Biochemist: The target is cystatin-A-like isoform X1 from Dysidea avara, possibly one domain of it: MTRRKCDPVDPDDPTRFQRCTPPKQATSEIQSIADRVKVDAEKRLGKRFAMYKAIDYETQTVDGLNFKVKVQVSPQTPSYIELVVLRDLMGKYKLIKVESVNS

The starting nanobody, numbered sequentially along its chain: DVQLVESGGGLVQPGGSLRLSCAASGDGFIFDFMGWYRQAPGKQRELVATIMKSGEGLYADSVKGRFTISRDNAKNTVYLQMNSLRPEDTAVYYCNAERLLSNGYAENYWGQGTLVTVSS

Predicted structure:
């Protein structure tokens, strides 16, 4: 089983595996989604971010849509966090997970 | 006030194609997301596809490679090209438009729905 950078696929359906795409460059919409959860992300990590620029993103279909967003939070030695933000079926945005990541 | 009007639904045989359209009437705002959800009898409404203002399309796994979402921002209209239709695609298809507000809220608008039936 390979490490995933995209939506999980059914291993018995190779056409689903072939739909795995690399992260896409963040758009203004993705930055807006990241901004909506910034305060919550700072609270969970116990930090105040020096910067907060969305770099790239992936999506995953669940009951709703998960956005996995890589955000640069320091300009000097670039440090990143990864957000998982759920847009639920009612159109509400929730921070599901945040973690510090390398690169 | 914003109104979303769907069109293009109908009856089609398996393997066939349909093109859905949804026009937003109102104040000329360009929505951050426009898209399509569907609900089959006895099932929960599910995301089919949504498209950003920038033109990036996002798809449910069940429709990737078969459906294509597009939008015309000047007409405030979203389209769903549905190819290789299957009986399990049978549902009422609902247009959705979302405006992301700077105050941290989102406004969502919904159409009345258009029926797609895929049956031999």
């Amino acid at each position: 089983m390979t490490r995933r950078k995209c939506d999980p696929v059914d291993p018995d359906d190779p056409t689903r595996f072939q739909r795995c795409t690399p992260p896409k460059q963040a758009t203004s919409e993705i930055q807006s989604i990241a901004d909506r959860v910034k305060v919550d992300a700072e609270k969970r990590l116990g930090k105040r971010f020096a910067m907060y620029k969305a770099i790239d993103y992936e999506t995953q279909t669940v009951d709703g849509l998960n956005f996995k967003v890589k955000v640069q939070v320091s300009p000097q030695t670039p440090s990143y966090i990864e957000l998982v933000v759920l847009r639920d079926l009612m159109g509400k945005y929730k921070l599901i997970k945040v973690e510090s990541v390398n690169s | 006030d914003v109104q979303l009007v769907e069109s293009g639904g109908g009856l089609v045989q398996p393997g066939g194609s349909l093109r859905l359209s949804c026009a937003a009437s109102g104040d000329g705002f360009i929505f951050d997301f426009m898209g399509w959800y569907r609900q089959a009898p006895g099932k929960q409404r599910e995301l089919v596809a949504t498209i950003m203002k920038s033109g990036e399309g996002l798809y449910a796994d069940s429709v990737k490679g078969r459906f294509t979402i597009s939008r015309d921002n000047a007409k405030n209209t979203v389209y769903l090209q549905m190819n290789s239709l299957r009986p399990e695609d049978t549902a009422v298809y609902y247009c959705n438009a979302e405006r992301l507000l700077s105050n941290g809220y989102a406004e969502n608008y919904w159409g009345q729905g258009t029926l797609v039936t895929v049956s031999s």

How does it sit?

Structural biologist: Every structure and binding effect here is a computed prediction, not a measurement. The binder covers a target helix and neighbouring strands. Its F33 in CDR1 lies against target E29, I33 and F67, while CDR2 reaches target K24, E29 and T59. Binder Y37, N96, E98 and N108 make polar bonds to target R87, and the CDR3 backbone hydrogen-bonds to target R36. This is our initial baseline.

Biochemist: Assess whether L100->V with Y105->W, both in CDR3, damages binding.

Structural biologist: It does; predicted binding suffers. L100 rests against target S32 and Y93, and Y105's backbone bonds to target R36. Valine may be too short, or tryptophan too bulky, but the design has no reliable placement to show which.

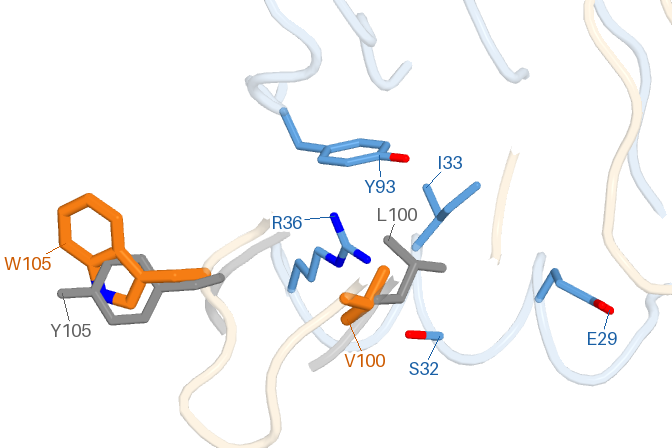
L100->V and Y105->W near target S32, R36 and Y93, with old side chains gray, new ones orange and target residues blue. Throughout, dashed lines are the polar contacts of just the one model drawn; a bond that most other predictions lack is treated as absent in the text.

Biochemist: Would F33->H with A106->M hurt how it sticks?

Structural biologist: Yes, it's predicted to hurt badly, leaving the binding mode uncertain. Polar histidine may suit target I33 and F67 less well than phenylalanine. Methionine also adds bulk in CDR3, where A106 only grazes target R36, G91 and Y93.

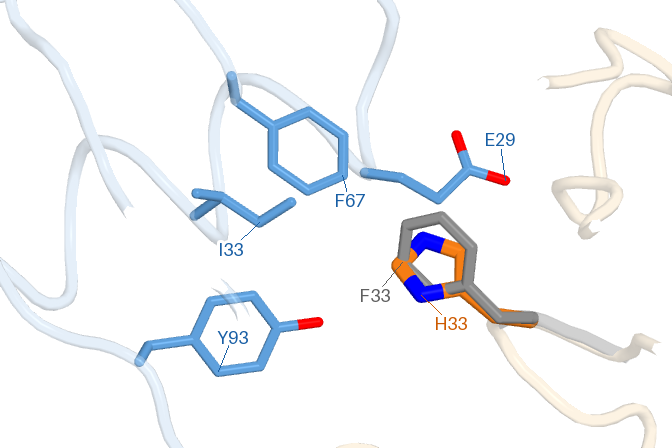
F33->H, overlaid on the earlier pose, near target E29, I33 and F67.

Biochemist: Is L58->D with A106->S expected to increase affinity?

Structural biologist: Yes, an increase is expected. In CDR2, L58 simply leans on target T59. Aspartate keeps that contact, adds a hydrogen bond and also meets target L65. S106 makes only glancing contacts, so the new bond is a plausible explanation, though the edits aren't separated. Both enter the baseline.

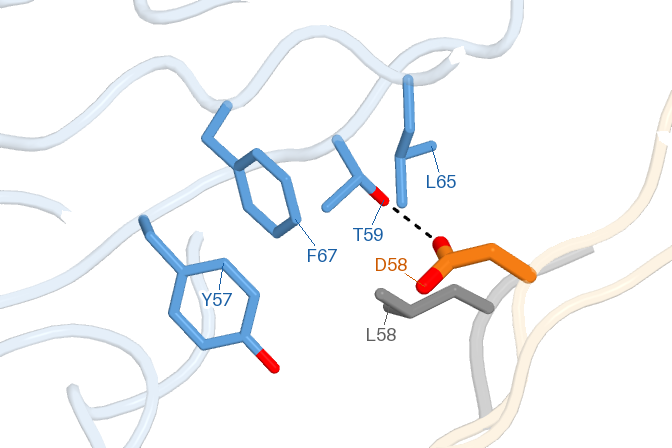
L58->D near target Y57, T59, L65 and F67.

Biochemist: Assess whether I30->V with N108->H damages binding.

Structural biologist: It doesn't; predicted binding improves, and both are kept. Binder position 30 in CDR1 has no lasting contact either way. In CDR3, H108 gives up asparagine's bond to target R87 to lie against target G91 and bond to its backbone. S106 gains a hydrogen bond to target R36 as G104 loses one, and F33 leaves target E29.

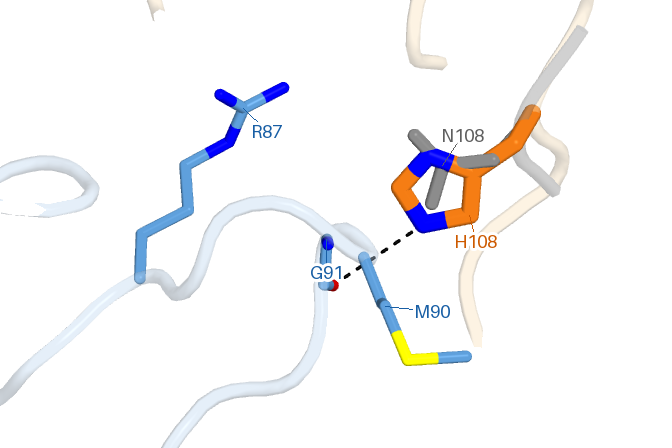
N108->H near target R87, M90 and G91.

Biochemist: Would L101->K with S106->A hurt?

Structural biologist: Yes, a large loss is predicted, with no dependable pose. Alanine removes the hydroxyl that bonds to target R36, and lysine puts positive charge where L101 brushes that arginine. Earlier designs tolerate A106, so I suspect repulsion contributes.

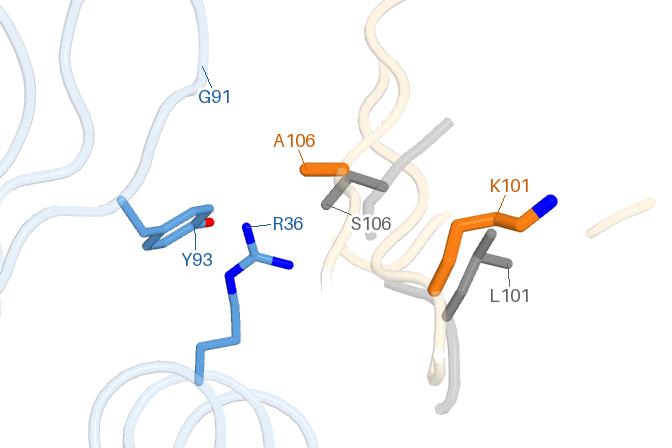
L101->K and S106->A near target R36, G91 and Y93.

Biochemist: Is Y105->P with S106->W expected to raise affinity?

Structural biologist: No; a steep decrease is expected, and the docking becomes unclear. Both original residues hydrogen-bond to target R36. Proline may distort the backbone, while tryptophan replaces a small hydroxyl with a large ring.

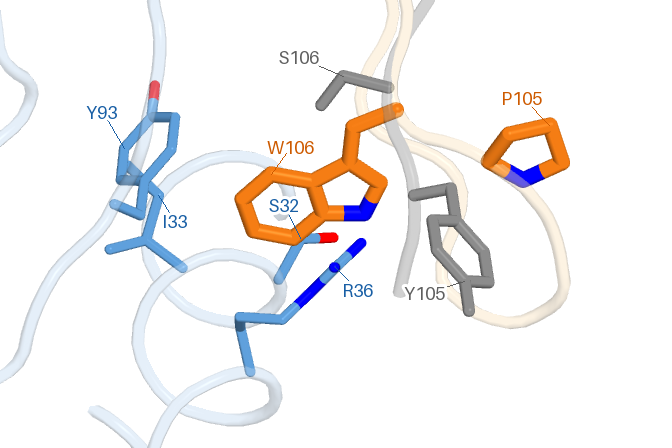
Y105->P and S106->W near target S32, I33, R36 and Y93.

Biochemist: Assess whether S54->K with D58->E in CDR2 damages binding.

Structural biologist: It does; modelled binding suffers greatly. E58 keeps aspartate's contacts with target T59 and L65 and adds a salt bridge to target K24, though E56 stops nestling against that lysine. K54 loses serine's faint touch on target E29. These contacts don't explain so large a drop.

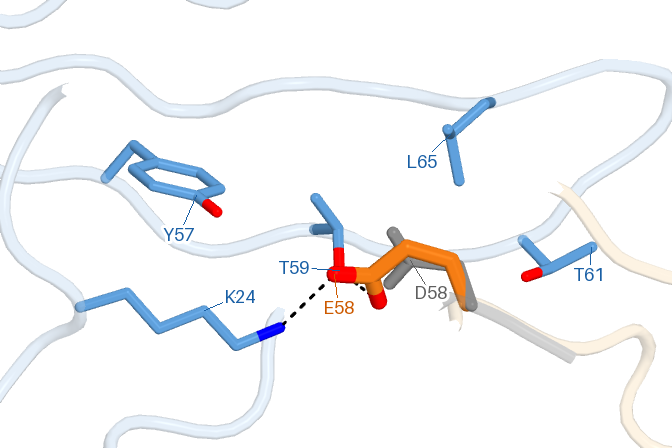
D58->E near target K24, T59, T61 and L65.

Biochemist: Would D58->L with E98->I hurt?

Structural biologist: Yes, severely, by prediction; no convincing complex emerges. Leucine cannot keep the hydrogen bond to target T59. In CDR3, isoleucine cannot replace E98's salt bridge to target R87 or its bond to target Y93. The starting design manages with L58, which points toward losing E98 as the greater cost.

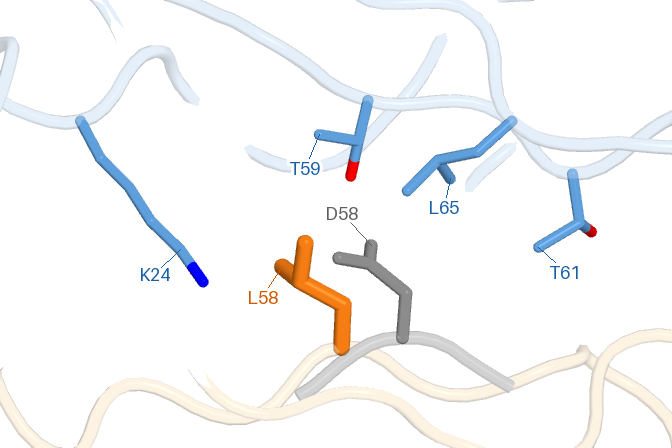
D58->L near target K24, T59, T61 and L65.

Biochemist: Is D32->Q with Y105->W expected to increase affinity?

Structural biologist: No; a large decrease is expected. D32 in CDR1 sits against target E29, so glutamine would remove a like-charge pairing, yet the pose becomes unreliable. Tryptophan again replaces Y105, whose backbone bonds to target R36. That makes it suspect, but it never appears alone.

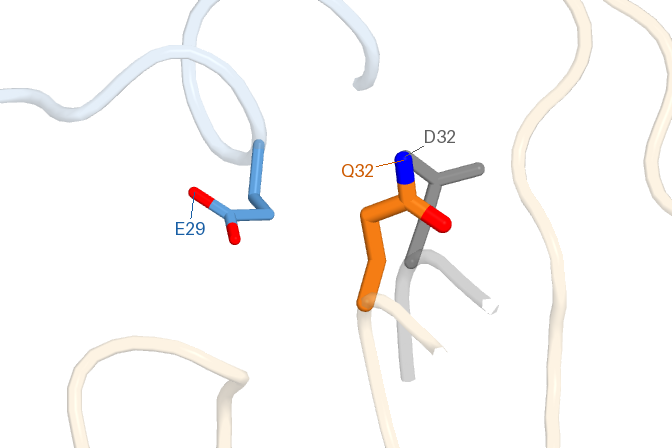
D32->Q near target E29.

Biochemist: Assess whether Y105->E with S106->I damages binding.

Structural biologist: It does; predicted binding falls sharply, without a trustworthy pose. An acid near target R36 sounds attractive, but Y105 bonds to it through the backbone, and isoleucine removes S106's bonding hydroxyl.

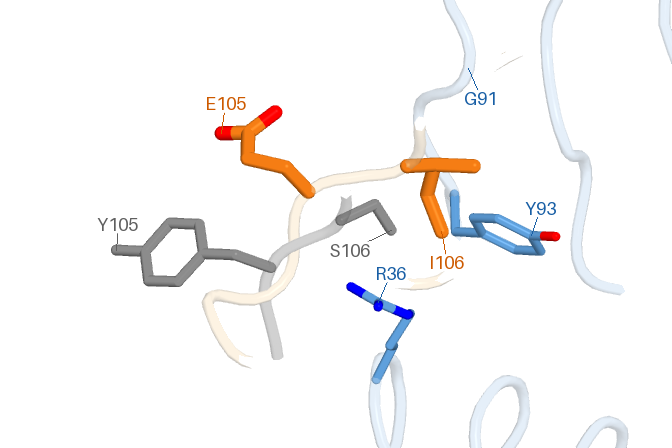
Y105->E and S106->I near target R36, G91 and Y93.

Biochemist: Would Y105->G with H108->N hurt?

Structural biologist: Yes, it's predicted to hurt. Glycine preserves the backbone bond to target R36, so that bond doesn't need tyrosine. N108 returns to target R87, abandoning G91. The S106 bond to R36 gives way to G104's, and L100 slips off target E29. This largely undoes the earlier rearrangement, consistent with histidine being useful.

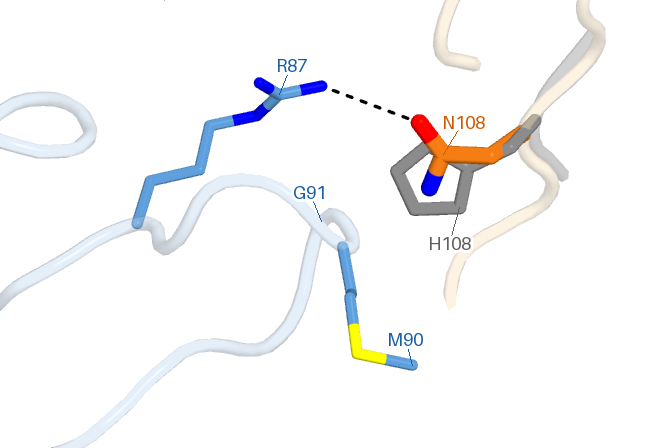
H108->N near target R87, M90 and G91.

Biochemist: Is F33->G with E98->D expected to raise affinity?

Structural biologist: No; a major decrease is expected, with the placement in doubt. Glycine leaves no side chain to cover target I33 and F67. Aspartate retains the charge but may be too short to reach both target R87 and Y93.

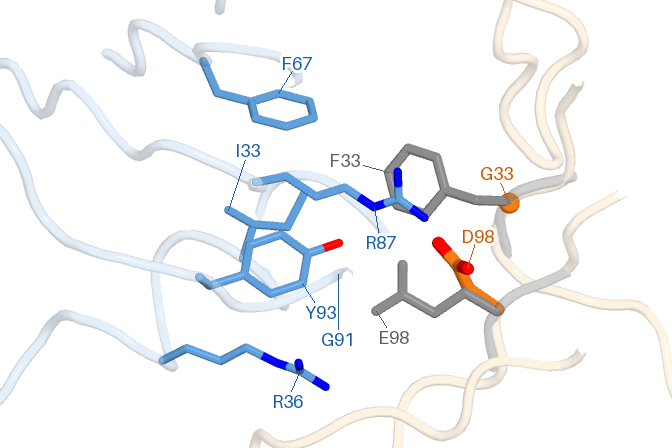
F33->G and E98->D, overlaid on the earlier pose, near target I33, F67, R87 and Y93.

Biochemist: Assess whether M52->F with E56->D in CDR2 damages binding.

Structural biologist: It does; computed binding suffers heavily, and no clear pose remains. Flexible M52 fits against target E29, I30 and Y57, where a rigid ring might not. Shortening E56 could also strain its salt bridge to target K24.

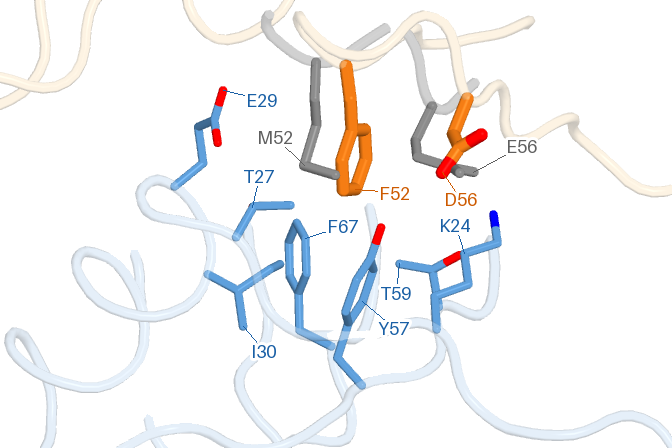
M52->F and E56->D near target K24, E29, I30 and Y57.

Biochemist: Would E56->M with L101->W hurt?

Structural biologist: Yes, it's predicted to hurt a lot. Methionine cannot form the salt bridge to target K24, and tryptophan may crowd a spot where leucine just skims target R36. The resulting geometry is too uncertain to assign blame.

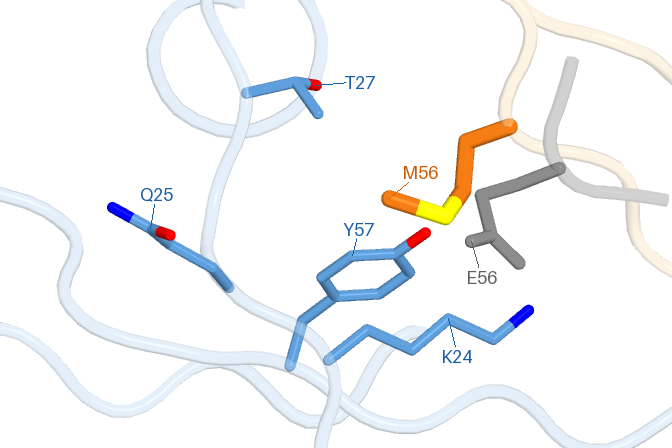
E56->M near target K24, Q25, T27 and Y57.

Biochemist: Is K53->Y with H108->F expected to increase affinity?

Structural biologist: No; a decrease is expected. In CDR2, Y53 gains a backbone bond to target E29, which K53 hardly contacts. F108 lies against target M90 and G91 but loses histidine's hydrogen bond, suggesting a ring alone isn't enough there.

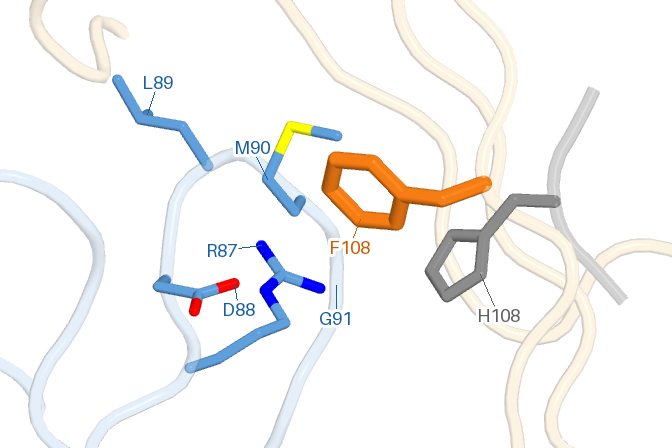
H108->F near target R87, L89, M90 and G91.

Biochemist: Assess whether S54->W with E98->M damages binding.

Structural biologist: It does; predicted binding drops steeply, and the pose is unresolved. Tryptophan adds bulk beside target E29, which serine only grazes. Methionine has roughly glutamate's length but lacks its carboxylate for target R87 and Y93.

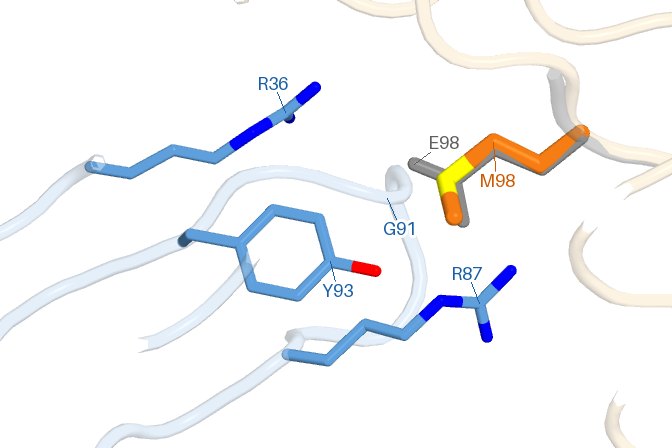
E98->M, overlaid on the earlier pose, near target R36, R87, G91 and Y93.

Biochemist: Would K53->R with Y59->L hurt?

Structural biologist: Yes, a large loss is predicted, with no credible docking. Arginine keeps the positive charge near target E29, and binder Y59 in CDR2 bonds to target T61 through its backbone, which leucine could also do. The contacts don't explain this one.

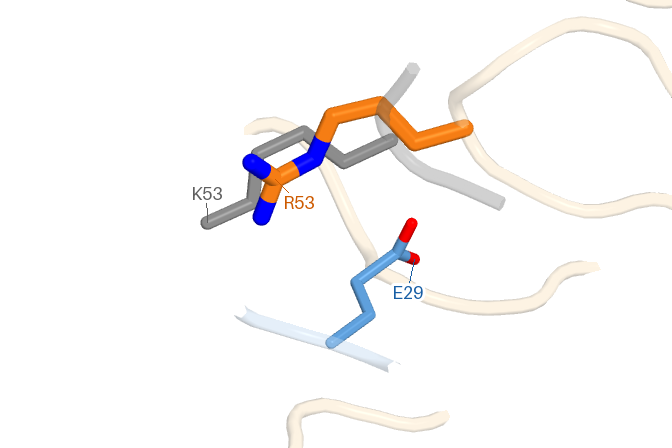
K53->R near target E29.

Biochemist: Is F33->I with L100->F expected to increase affinity?

Structural biologist: Yes, a large increase is expected, and both are kept. L100 contacts target E29 and Y93, whereas F100 spreads along the helix over target E29, S32, I33 and R36. Binder position 33 leaves target I33 and F67 for R87. M52 moves from target Y57 to F67, T50 meets target L65, and K53 settles against target E29, although E56 loses its salt bridge. Perhaps the smaller isoleucine makes room for the new ring, but neither edit is isolated.

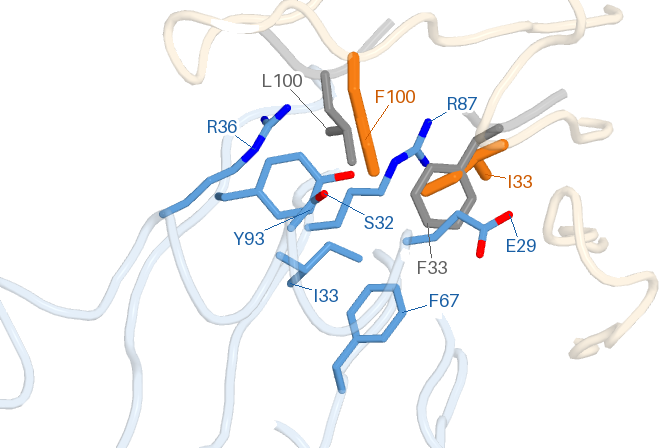
F33->I and L100->F near target E29, S32, I33, R36, F67 and R87.

Biochemist: Which design is best overall?

Structural biologist: That last one, carrying I30->V, F33->I, L58->D, L100->F, A106->S and N108->H. It is predicted to bind far better than the start, with a confidently modelled interface: DVQLVESGGGLVQPGGSLRLSCAASGDGFVFDIMGWYRQAPGKQRELVATIMKSGEGDYADSVKGRFTISRDNAKNTVYLQMNSLRPEDTAVYYCNAERFLSNGYSEHYWGQGTLVTVSS

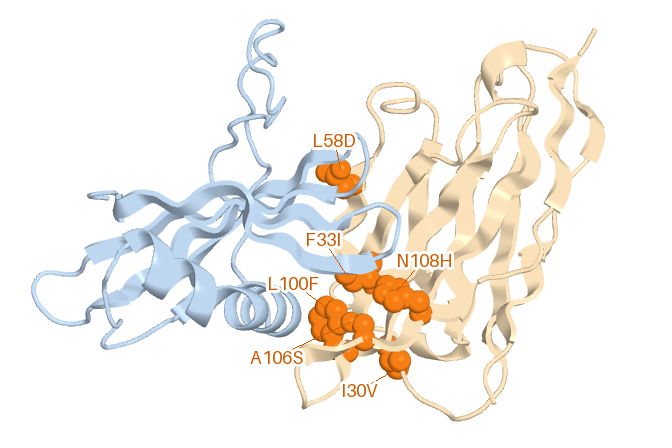
The final complex, target pale blue and binder pale orange, with side chains that differ from the start as orange spheres.

Biochemist: What does this target want from a binder?

Structural biologist: The predictions favor polar partners for its arginines. Binder E98 bridges target R87 and R36 and bonds to Y93, while binder Y37 and N96 also hold R87. A small hydroxyl at binder 106 and the backbone at 105 serve R36.

They also favor an aromatic ring at binder 100 against the helix, paired with isoleucine at 33, and flexible methionine at 52 over target F67. Aspartate at binder 58 suits target T59 and T61, and histidine at 108 suits the backbone of target G91.

Designs fare worse when they replace binder E98 or E56, put histidine or glycine at 33, add bulk at 54, 101 or 106, or change Y105. Since all the edits come in pairs, those cautions apply most firmly to the combinations described.